Student: A histidine sits on one of the helices forming this site. What protein is it part of?

Tutor: An HPt domain-containing protein from Verrucomicrobiota, possibly just one domain of it. Our binder is a nanobody. All structures and outcomes here are computational predictions, plausible but not measured in any experiment.

Student: These are the sequences, each numbered sequentially, without an antibody scheme.

Target: MTTQPPTAELADLAEGLGHENVRTLVRTFLRDFPQSLIELASGDRRTQHRQAHSLKSNTRLIGMHELSARLALLEDRLAEEKGGDLTSQEFAAIEAEFAAVAAVLQEFARE

Starting nanobody: QVQLQESGGGSVQAGGSLRLSCVASGSDSSILLVDWYRQAPGKQRELVAGISLVGHAFYGDFVKGRFTISRDNAKNTVYLQMDSLKPEDTAVYYCAAIVLKGGGGIDEYWGHGTQVTVSS

Predicted structure:
């Protein structure tokens, strides 16, 4: 039984690459996201900026636009010398937004 | 490995047009997303436009309909048509690609950049 892609972006990728390749992409995203959060929370500013950039691009690719927009604002702020550091409230919001979409992505990525 | 090469930069007067090209080579990997970024001296790099595998385009707010991104999959080329250029558009323009590798890995590759200079 094939679960339908949960975003238009994933549906478009599945049309171009096939469902199996897109499920593998989503599994890779879900596996790697928690480690990226650890680096975002505990890394130096350059590492935090790199993680914010990567997560922004990957979330945009798969159609998680609200999370991607949050990460884009964070990326921009971390790139500036006088930009404020990541706050615990922002980090919690990123975690909560990821958790809200993860179950849907996991269901789509099931074998 | 994917290699990206930008071309089409140059000097133009304000109000002019340029078309940038980003040519991908070197691998059978699937390119999932191609973005154009720009960076002016002393400024942070900023997203200009992006295009997905299936041709869905995204634009930065400052673009305001002046630029158009497109792709030609047969040539592995993404274009950025830049019209109504302003001196503020002066920057090095970079293409970046997110690719799917064998085994499901995702990598990001960058070109070396092409200079765009817009004179008043």
């Amino acid at each position: 039984m094939t679960t339908q892609p949960p975003t238009a972006e994933l549906a478009d990728l599945a049309e171009g690459l096939g469902h199996e390749n897109v499920r593998t992409l989503v599994r890779t995203f879900l596996r790697d996201f928690p480690q990226s959060l650890i680096e975002l929370a505990s890394g130096d500013r350059r590492t935090q900026h790199r993680q914010a950039h990567s997560l922004k691009s990957n979330t945009r690719l798969i159609g998680m636009h609200e999370l991607s927009a949050r990460l884009a604002l964070l990326e921009d702020r971390l790139a500036e010398e006088k930009g404020g550091d990541l706050t615990s409230q922002e980090f919690a919001a990123i975690e909560a937004e990821f958790a809200a979409v993860a179950a849907v992505l996991q269901e789509f990525a099931r074998e | 490995q994917v290699q990206l090469q930008e071309s089409g930069g140059g000097s133009v007067q304000a109000g002019g047009s340029l078309r940038l090209s980003c040519v991908a080579s070197g691998s059978d990997s699937s390119i999932l997303l191609v973005d154009w970024y720009r960076q002016a001296p002393g400024k942070q790099r900023e997203l200009v436009a992006g295009i997905s595998l299936v041709g869905h385009a995204f634009y930065g707010d400052f673009v305001k309909g002046r630029f158009t991104i497109s792709r030609d999959n047969a040539k592995n080329t993404v274009y950025l048509q830049m019209d109504s250029l302003k001196p503020e558009d002066t920057a090095v323009y970079y293409c970046a690609a997110i690719v799917l590798k064998g085994g499901g890995g995702i990598d990001e590759y960058w070109g070396h950049g092409t200079q765009v200079t817009v004179s008043s």

What happens with the nanobody mutations p.Ala57Thr and p.Gly105His together?

Tutor: The mutant ranks higher and becomes the best design so far. Position 57 in CDR2 has no stable contact either way. In CDR3, His105 rests against target Thr28, where glycine made no steady contact, and the Gly103 backbone gains a hydrogen bond to that threonine. This may steady the loop, though neither mutation is tested alone.

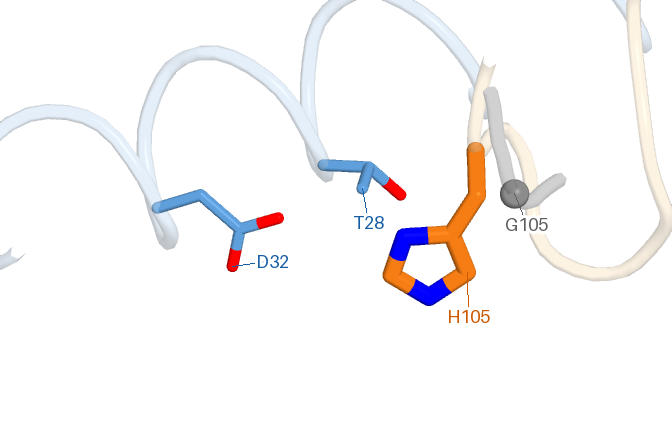
Mutation p.Gly105His near target Thr28 and Asp32, with the old side chain gray, the new orange and target residues blue. Each close-up shows one of several predicted models, with close polar atoms joined by dashes; the text goes by what most predictions agree on, which may be fewer bonds.

Student: Building on that, p.Ile98Val in CDR3?

Tutor: Computed binding goes down. Isoleucine grazes target Ser57 and Leu61; the shorter valine only brushes target Asn58, and the binder's His105 leaves target Thr28. The extra carbon may help seat the loop.

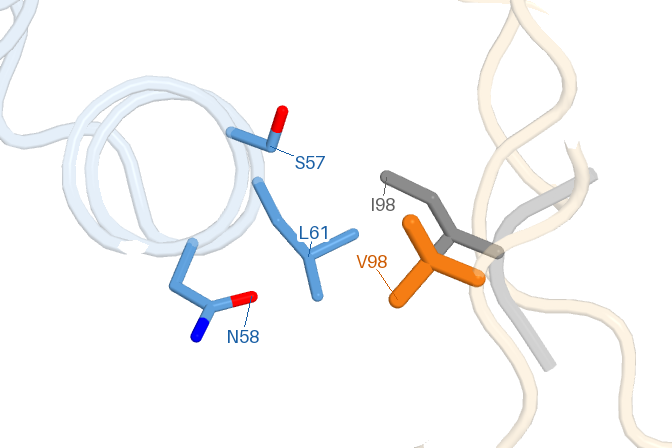
Mutation p.Ile98Val with target Ser57, Asn58 and Leu61.

Student: What about p.Leu32Val with p.Leu33Phe in CDR1?

Tutor: They are predicted to be severely damaging. Leu32 lies against target Leu17 and Leu61, and Leu33 skims target Arg60 and Leu61. The mutant has no reliable docking position. Both replacements are hydrophobic, so shape probably matters.

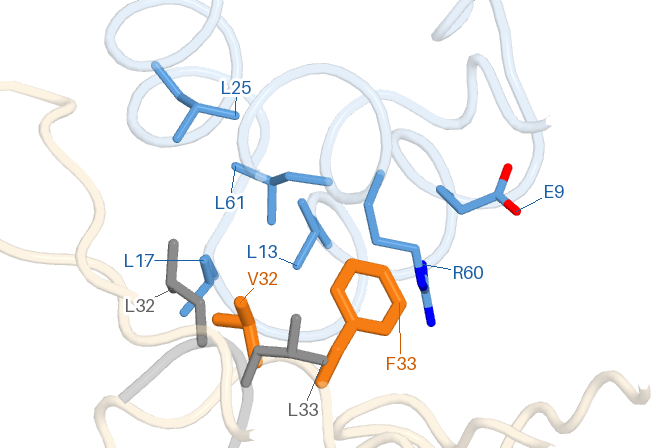
Mutations p.Leu32Val and p.Leu33Phe amid target Leu13, Leu17, Arg60 and Leu61.

Student: And p.Leu53Tyr in CDR2?

Tutor: It is predicted to be tolerated, but is not kept. Leucine covers target Gly16 and Leu17, whereas tyrosine finds no lasting contact. The contacts don't explain why this costs nothing apparent.

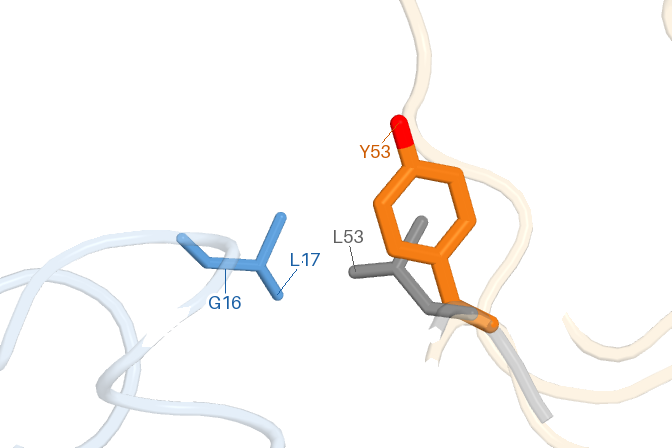
Mutation p.Leu53Tyr beside target Gly16 and Leu17.

Student: How do p.Ser30Asp and p.Asp35Glu in CDR1 fare?

Tutor: The ranking hardly moves, so both are left behind. Asp30 sits closer against target Leu17 than serine does, and Glu35 preserves aspartate's salt bridge to target Arg60. Either acid appears able to reach it.

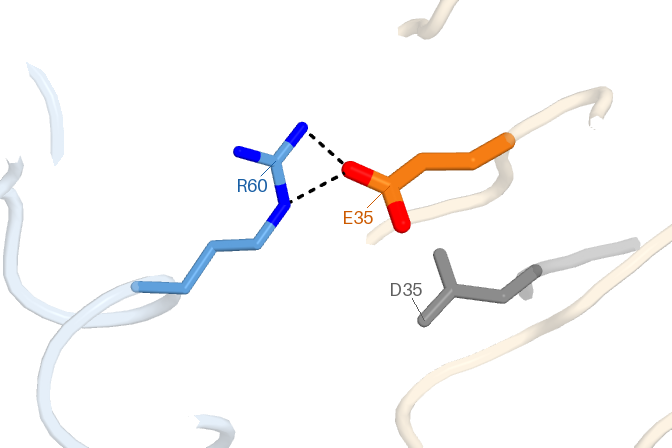
Mutation p.Asp35Glu with target Arg60.

Student: What does p.Gly103Ser do in CDR3?

Tutor: It ranks lower. The backbone hydrogen bond to target Thr28 passes to the binder's Gly104, and serine makes no steady contact. Glycine may permit a loop shape that serine disfavors.

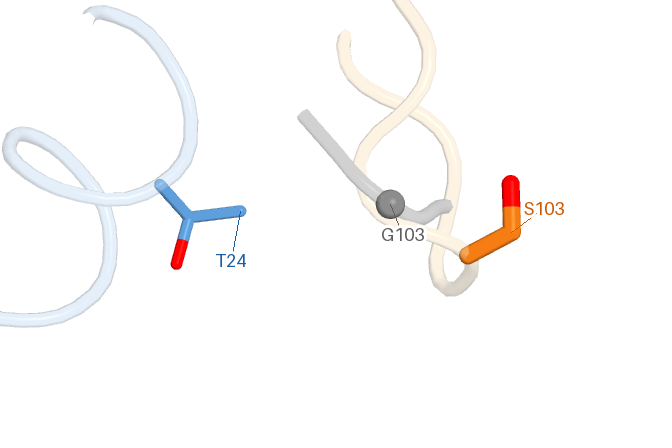
Mutation p.Gly103Ser near target Thr24.

Student: And p.Leu100Ile, in the same loop?

Tutor: Computed binding drops. Both isomers lean on target Leu25, and the binder's Leu33 even gains packing with target Leu61, so the contacts leave this unexplained.

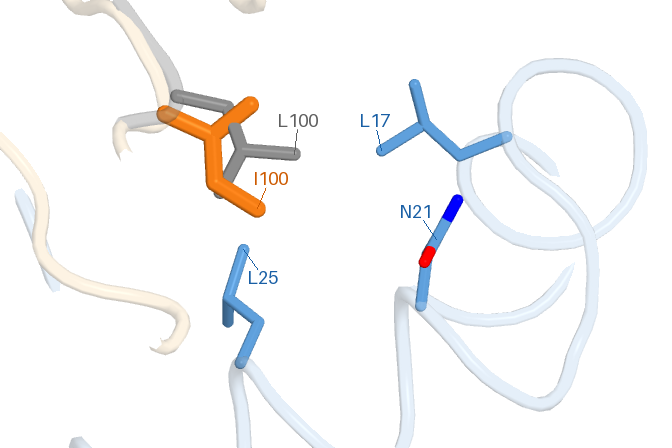
Mutation p.Leu100Ile among target Leu17, Asn21 and Leu25.

Student: What about p.Glu108Ile, further along CDR3?

Tutor: That mutant ranks far lower. Glutamate lies against the histidine you mentioned, target His53, and hydrogen-bonds to it. Isoleucine cannot form that bond, and the model finds no convincing arrangement. This spot likely needs a polar partner.

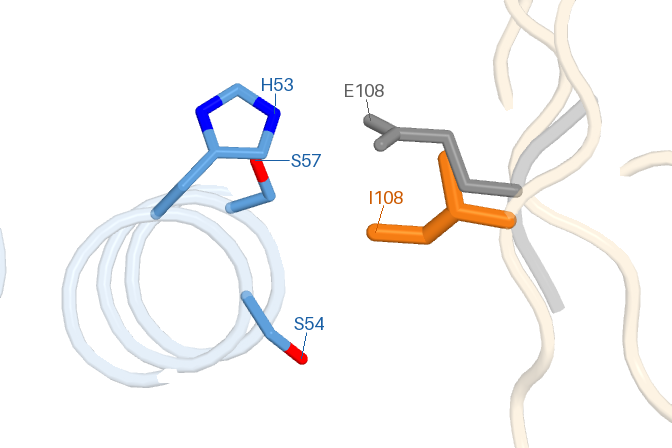
Mutation p.Glu108Ile beside target His53, Ser54 and Ser57.

Student: Back in CDR1, p.Asp35Asn?

Tutor: The prediction is severe damage. Asparagine is similar in size but neutral, so cannot keep the salt bridge to target Arg60, and the complex becomes uncertain. Since glutamate is tolerated, charge seems to matter more than length.

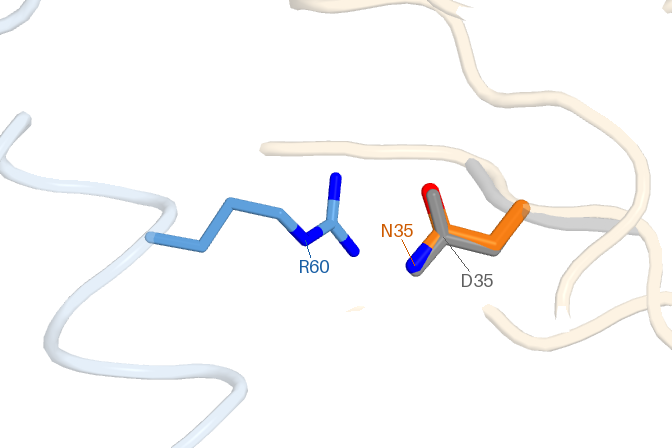
Mutation p.Asp35Asn, laid onto the earlier design's pose, with target Arg60.

Student: What happens with p.Leu53Ile in CDR2?

Tutor: It is predicted to be advantageous, giving a new best design so far. Isoleucine keeps leucine's contacts with target Gly16 and Leu17 and adds target Leu13. The binder's Ser52 gains a hydrogen bond to target Asp12, though its Tyr37 and Glu108 lose theirs to target Lys56 and His53. Branching nearer the backbone may fit this helix face better.

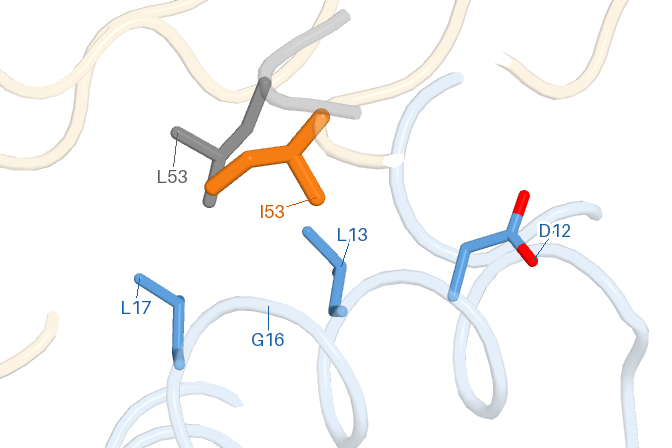
Mutation p.Leu53Ile against target Asp12, Leu13, Gly16 and Leu17.

Student: From there, p.Ile53Leu with p.Val54Ile?

Tutor: Computed binding falls sharply. Leu53 gives up target Leu13, and Ile54 keeps valine's contact with target Asp12 but loses target Glu15. The binder's Ser52 also loses its hydrogen bond. Undoing the previous gain probably contributes, but Ile54's share is unknown.

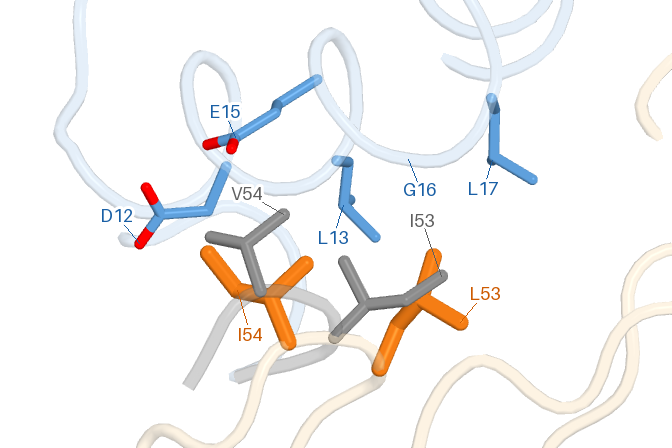
Mutations p.Ile53Leu and p.Val54Ile along target Asp12, Leu13, Glu15, Gly16 and Leu17.

Student: And p.Leu32Phe with p.Leu33Pro in CDR1?

Tutor: The pair ranks much lower, with no trustworthy placement. Leu32 nestles among target Leu13, Leu17 and Leu61, and Leu33 against target Arg60 and Leu61. Phenylalanine might crowd that patch, or proline might distort the loop.

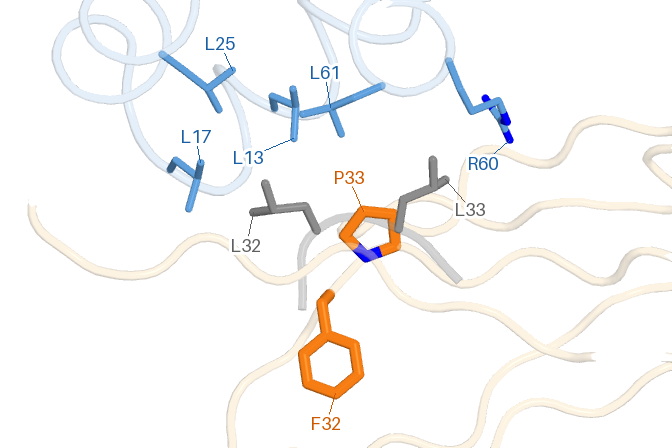
Mutations p.Leu32Phe and p.Leu33Pro, laid onto the earlier design's pose, near target Leu13, Leu17, Arg60 and Leu61.

Student: How about p.Ser52Asn in CDR2?

Tutor: The rank is essentially unchanged, and serine stays. Both side chains touch and hydrogen-bond to target Asp12, so either small donor seems adequate.

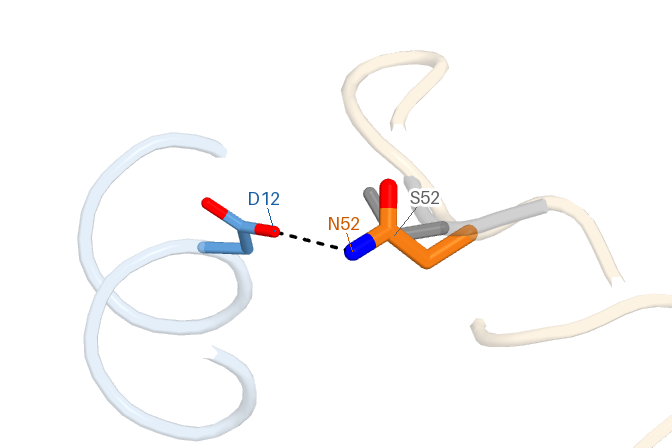
Mutation p.Ser52Asn with target Asp12.

Student: And p.His56Arg nearby?

Tutor: It is predicted to be tolerated, without being adopted. Histidine hydrogen-bonds to target Asp12; arginine forms salt bridges with target Glu9 and Asp12 and touches target Ala8. Competition from water may offset the added attraction.

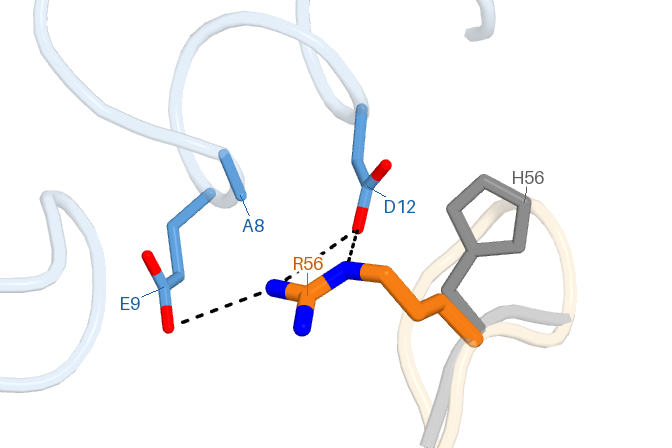
Mutation p.His56Arg with target Ala8, Glu9 and Asp12.

Student: What does p.Ile106Val do in CDR3?

Tutor: Computed binding holds level, and isoleucine remains. It presses on target Ser57, Asn58 and Leu61, while valine only grazes target Leu25, Asn58 and Leu61. Tight packing seems less important here.

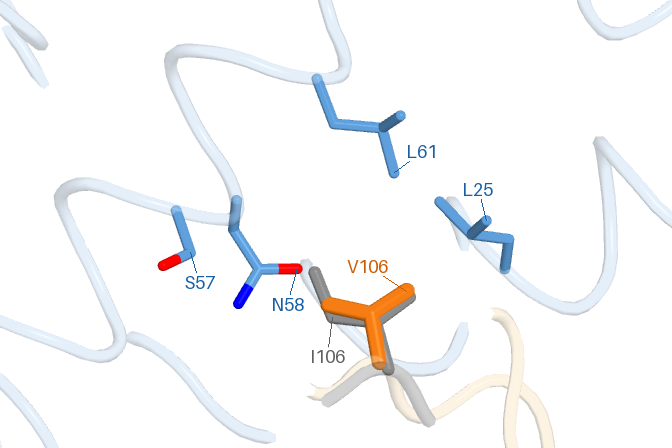
Mutation p.Ile106Val among target Leu25, Ser57, Asn58 and Leu61.

Student: What about p.Phe58Ser in CDR2?

Tutor: This mutant ranks higher and is now the best design so far. Phenylalanine lies against target His65, while serine just brushes target Arg60. Less contact doesn't readily explain a gain; perhaps the ring fits awkwardly.

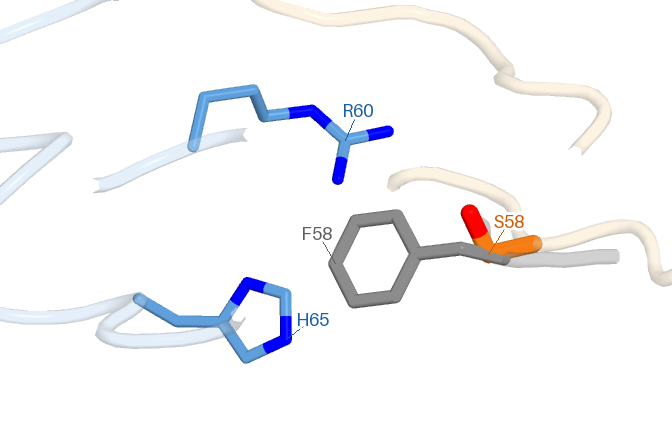
Mutation p.Phe58Ser near target Arg60 and His65.

Student: On that design, p.Ile98Ala with p.Gly104Leu in CDR3?

Tutor: Together they are predicted to be highly damaging. Ile98 packs against target Ser57, Arg60 and Leu61; alanine barely reaches the last. Leu104 meets target Asn21 and Thr24, where glycine skims target Thr24, Leu25 and Thr28. The binder's Gly103 and His105 both lose target Thr28. The loop seems displaced, and either mutation could be responsible.

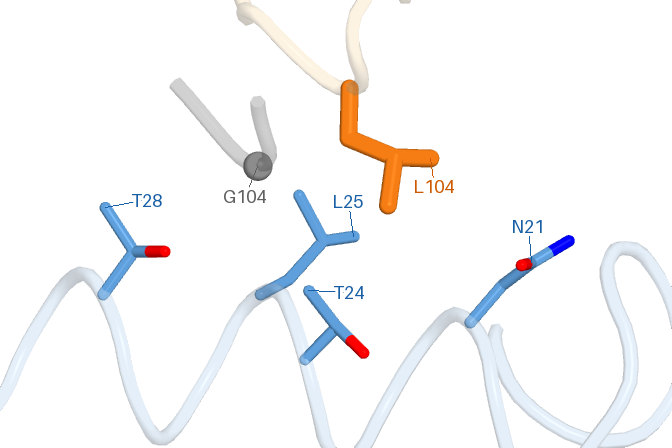
Mutation p.Gly104Leu with target Asn21, Thr24, Leu25 and Thr28.

Student: And p.Glu108Gln in that loop?

Tutor: Computed binding goes down steeply. Glutamate here touches target His53, hydrogen-bonds to target Ser57 and forms a salt bridge with target Lys56. Glutamine keeps the histidine contact and hydrogen-bonds to the lysine, but loses the salt bridge and the serine. With isoleucine also ranking far lower, polarity alone looks insufficient: the charge probably matters.

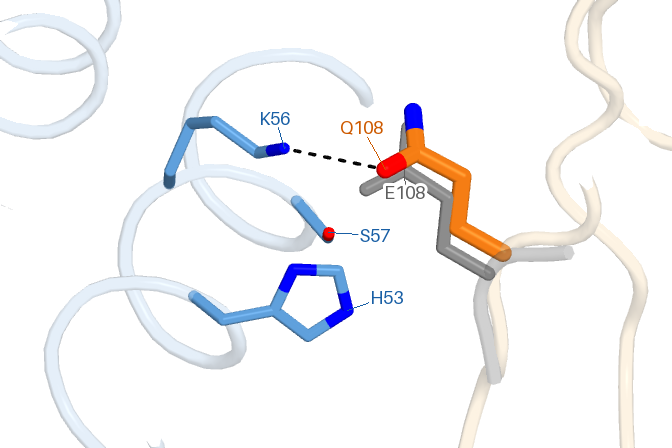
Mutation p.Glu108Gln with target His53, Lys56 and Ser57.

Student: Which design comes out best overall?

Tutor: The one carrying p.Ala57Thr, p.Gly105His, p.Leu53Ile and p.Phe58Ser. It ranks far above the start, with a confidently predicted interface.

Final nanobody: QVQLQESGGGSVQAGGSLRLSCVASGSDSSILLVDWYRQAPGKQRELVAGISIVGHTSYGDFVKGRFTISRDNAKNTVYLQMDSLKPEDTAVYYCAAIVLKGGGHIDEYWGHGTQVTVSS

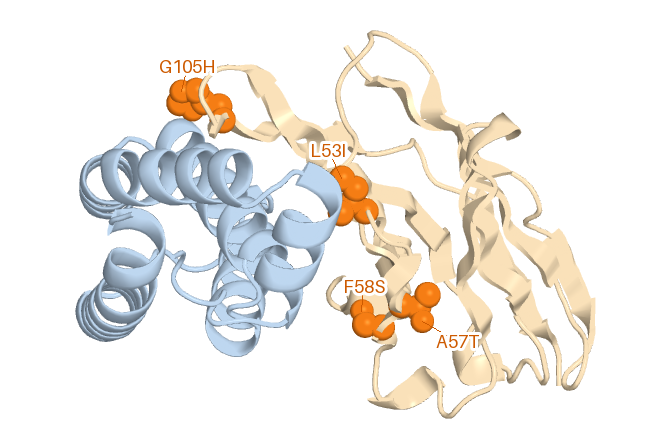
The final complex, with the target pale blue, the binder pale orange and side chains that differ from the start as orange spheres.

Student: So what does this target want from a binder?

Tutor: The predictions favor acids at binder position 35, facing target Arg60, and at 108, facing target His53, Lys56 and Ser57. They favor aliphatic side chains over the patch around target Leu13, Leu17, Leu25 and Leu61: leucines at binder positions 32, 33 and 100, and isoleucines at 53 and 98.

Target Asp12 is met by hydrogen-bond donors at binder positions 52 and 56, with some freedom of choice, and by Val54. Near target Thr28, the predictions favor the binder's Gly103 and a loop retaining Gly104 and His105, and at binder position 58 they prefer serine to phenylalanine.

They weigh against neutralizing either acid, shortening Ile98 or replacing the CDR1 leucine pair. Even swaps between similar hydrophobic residues can shift predicted binding, and extra contacts need not improve it.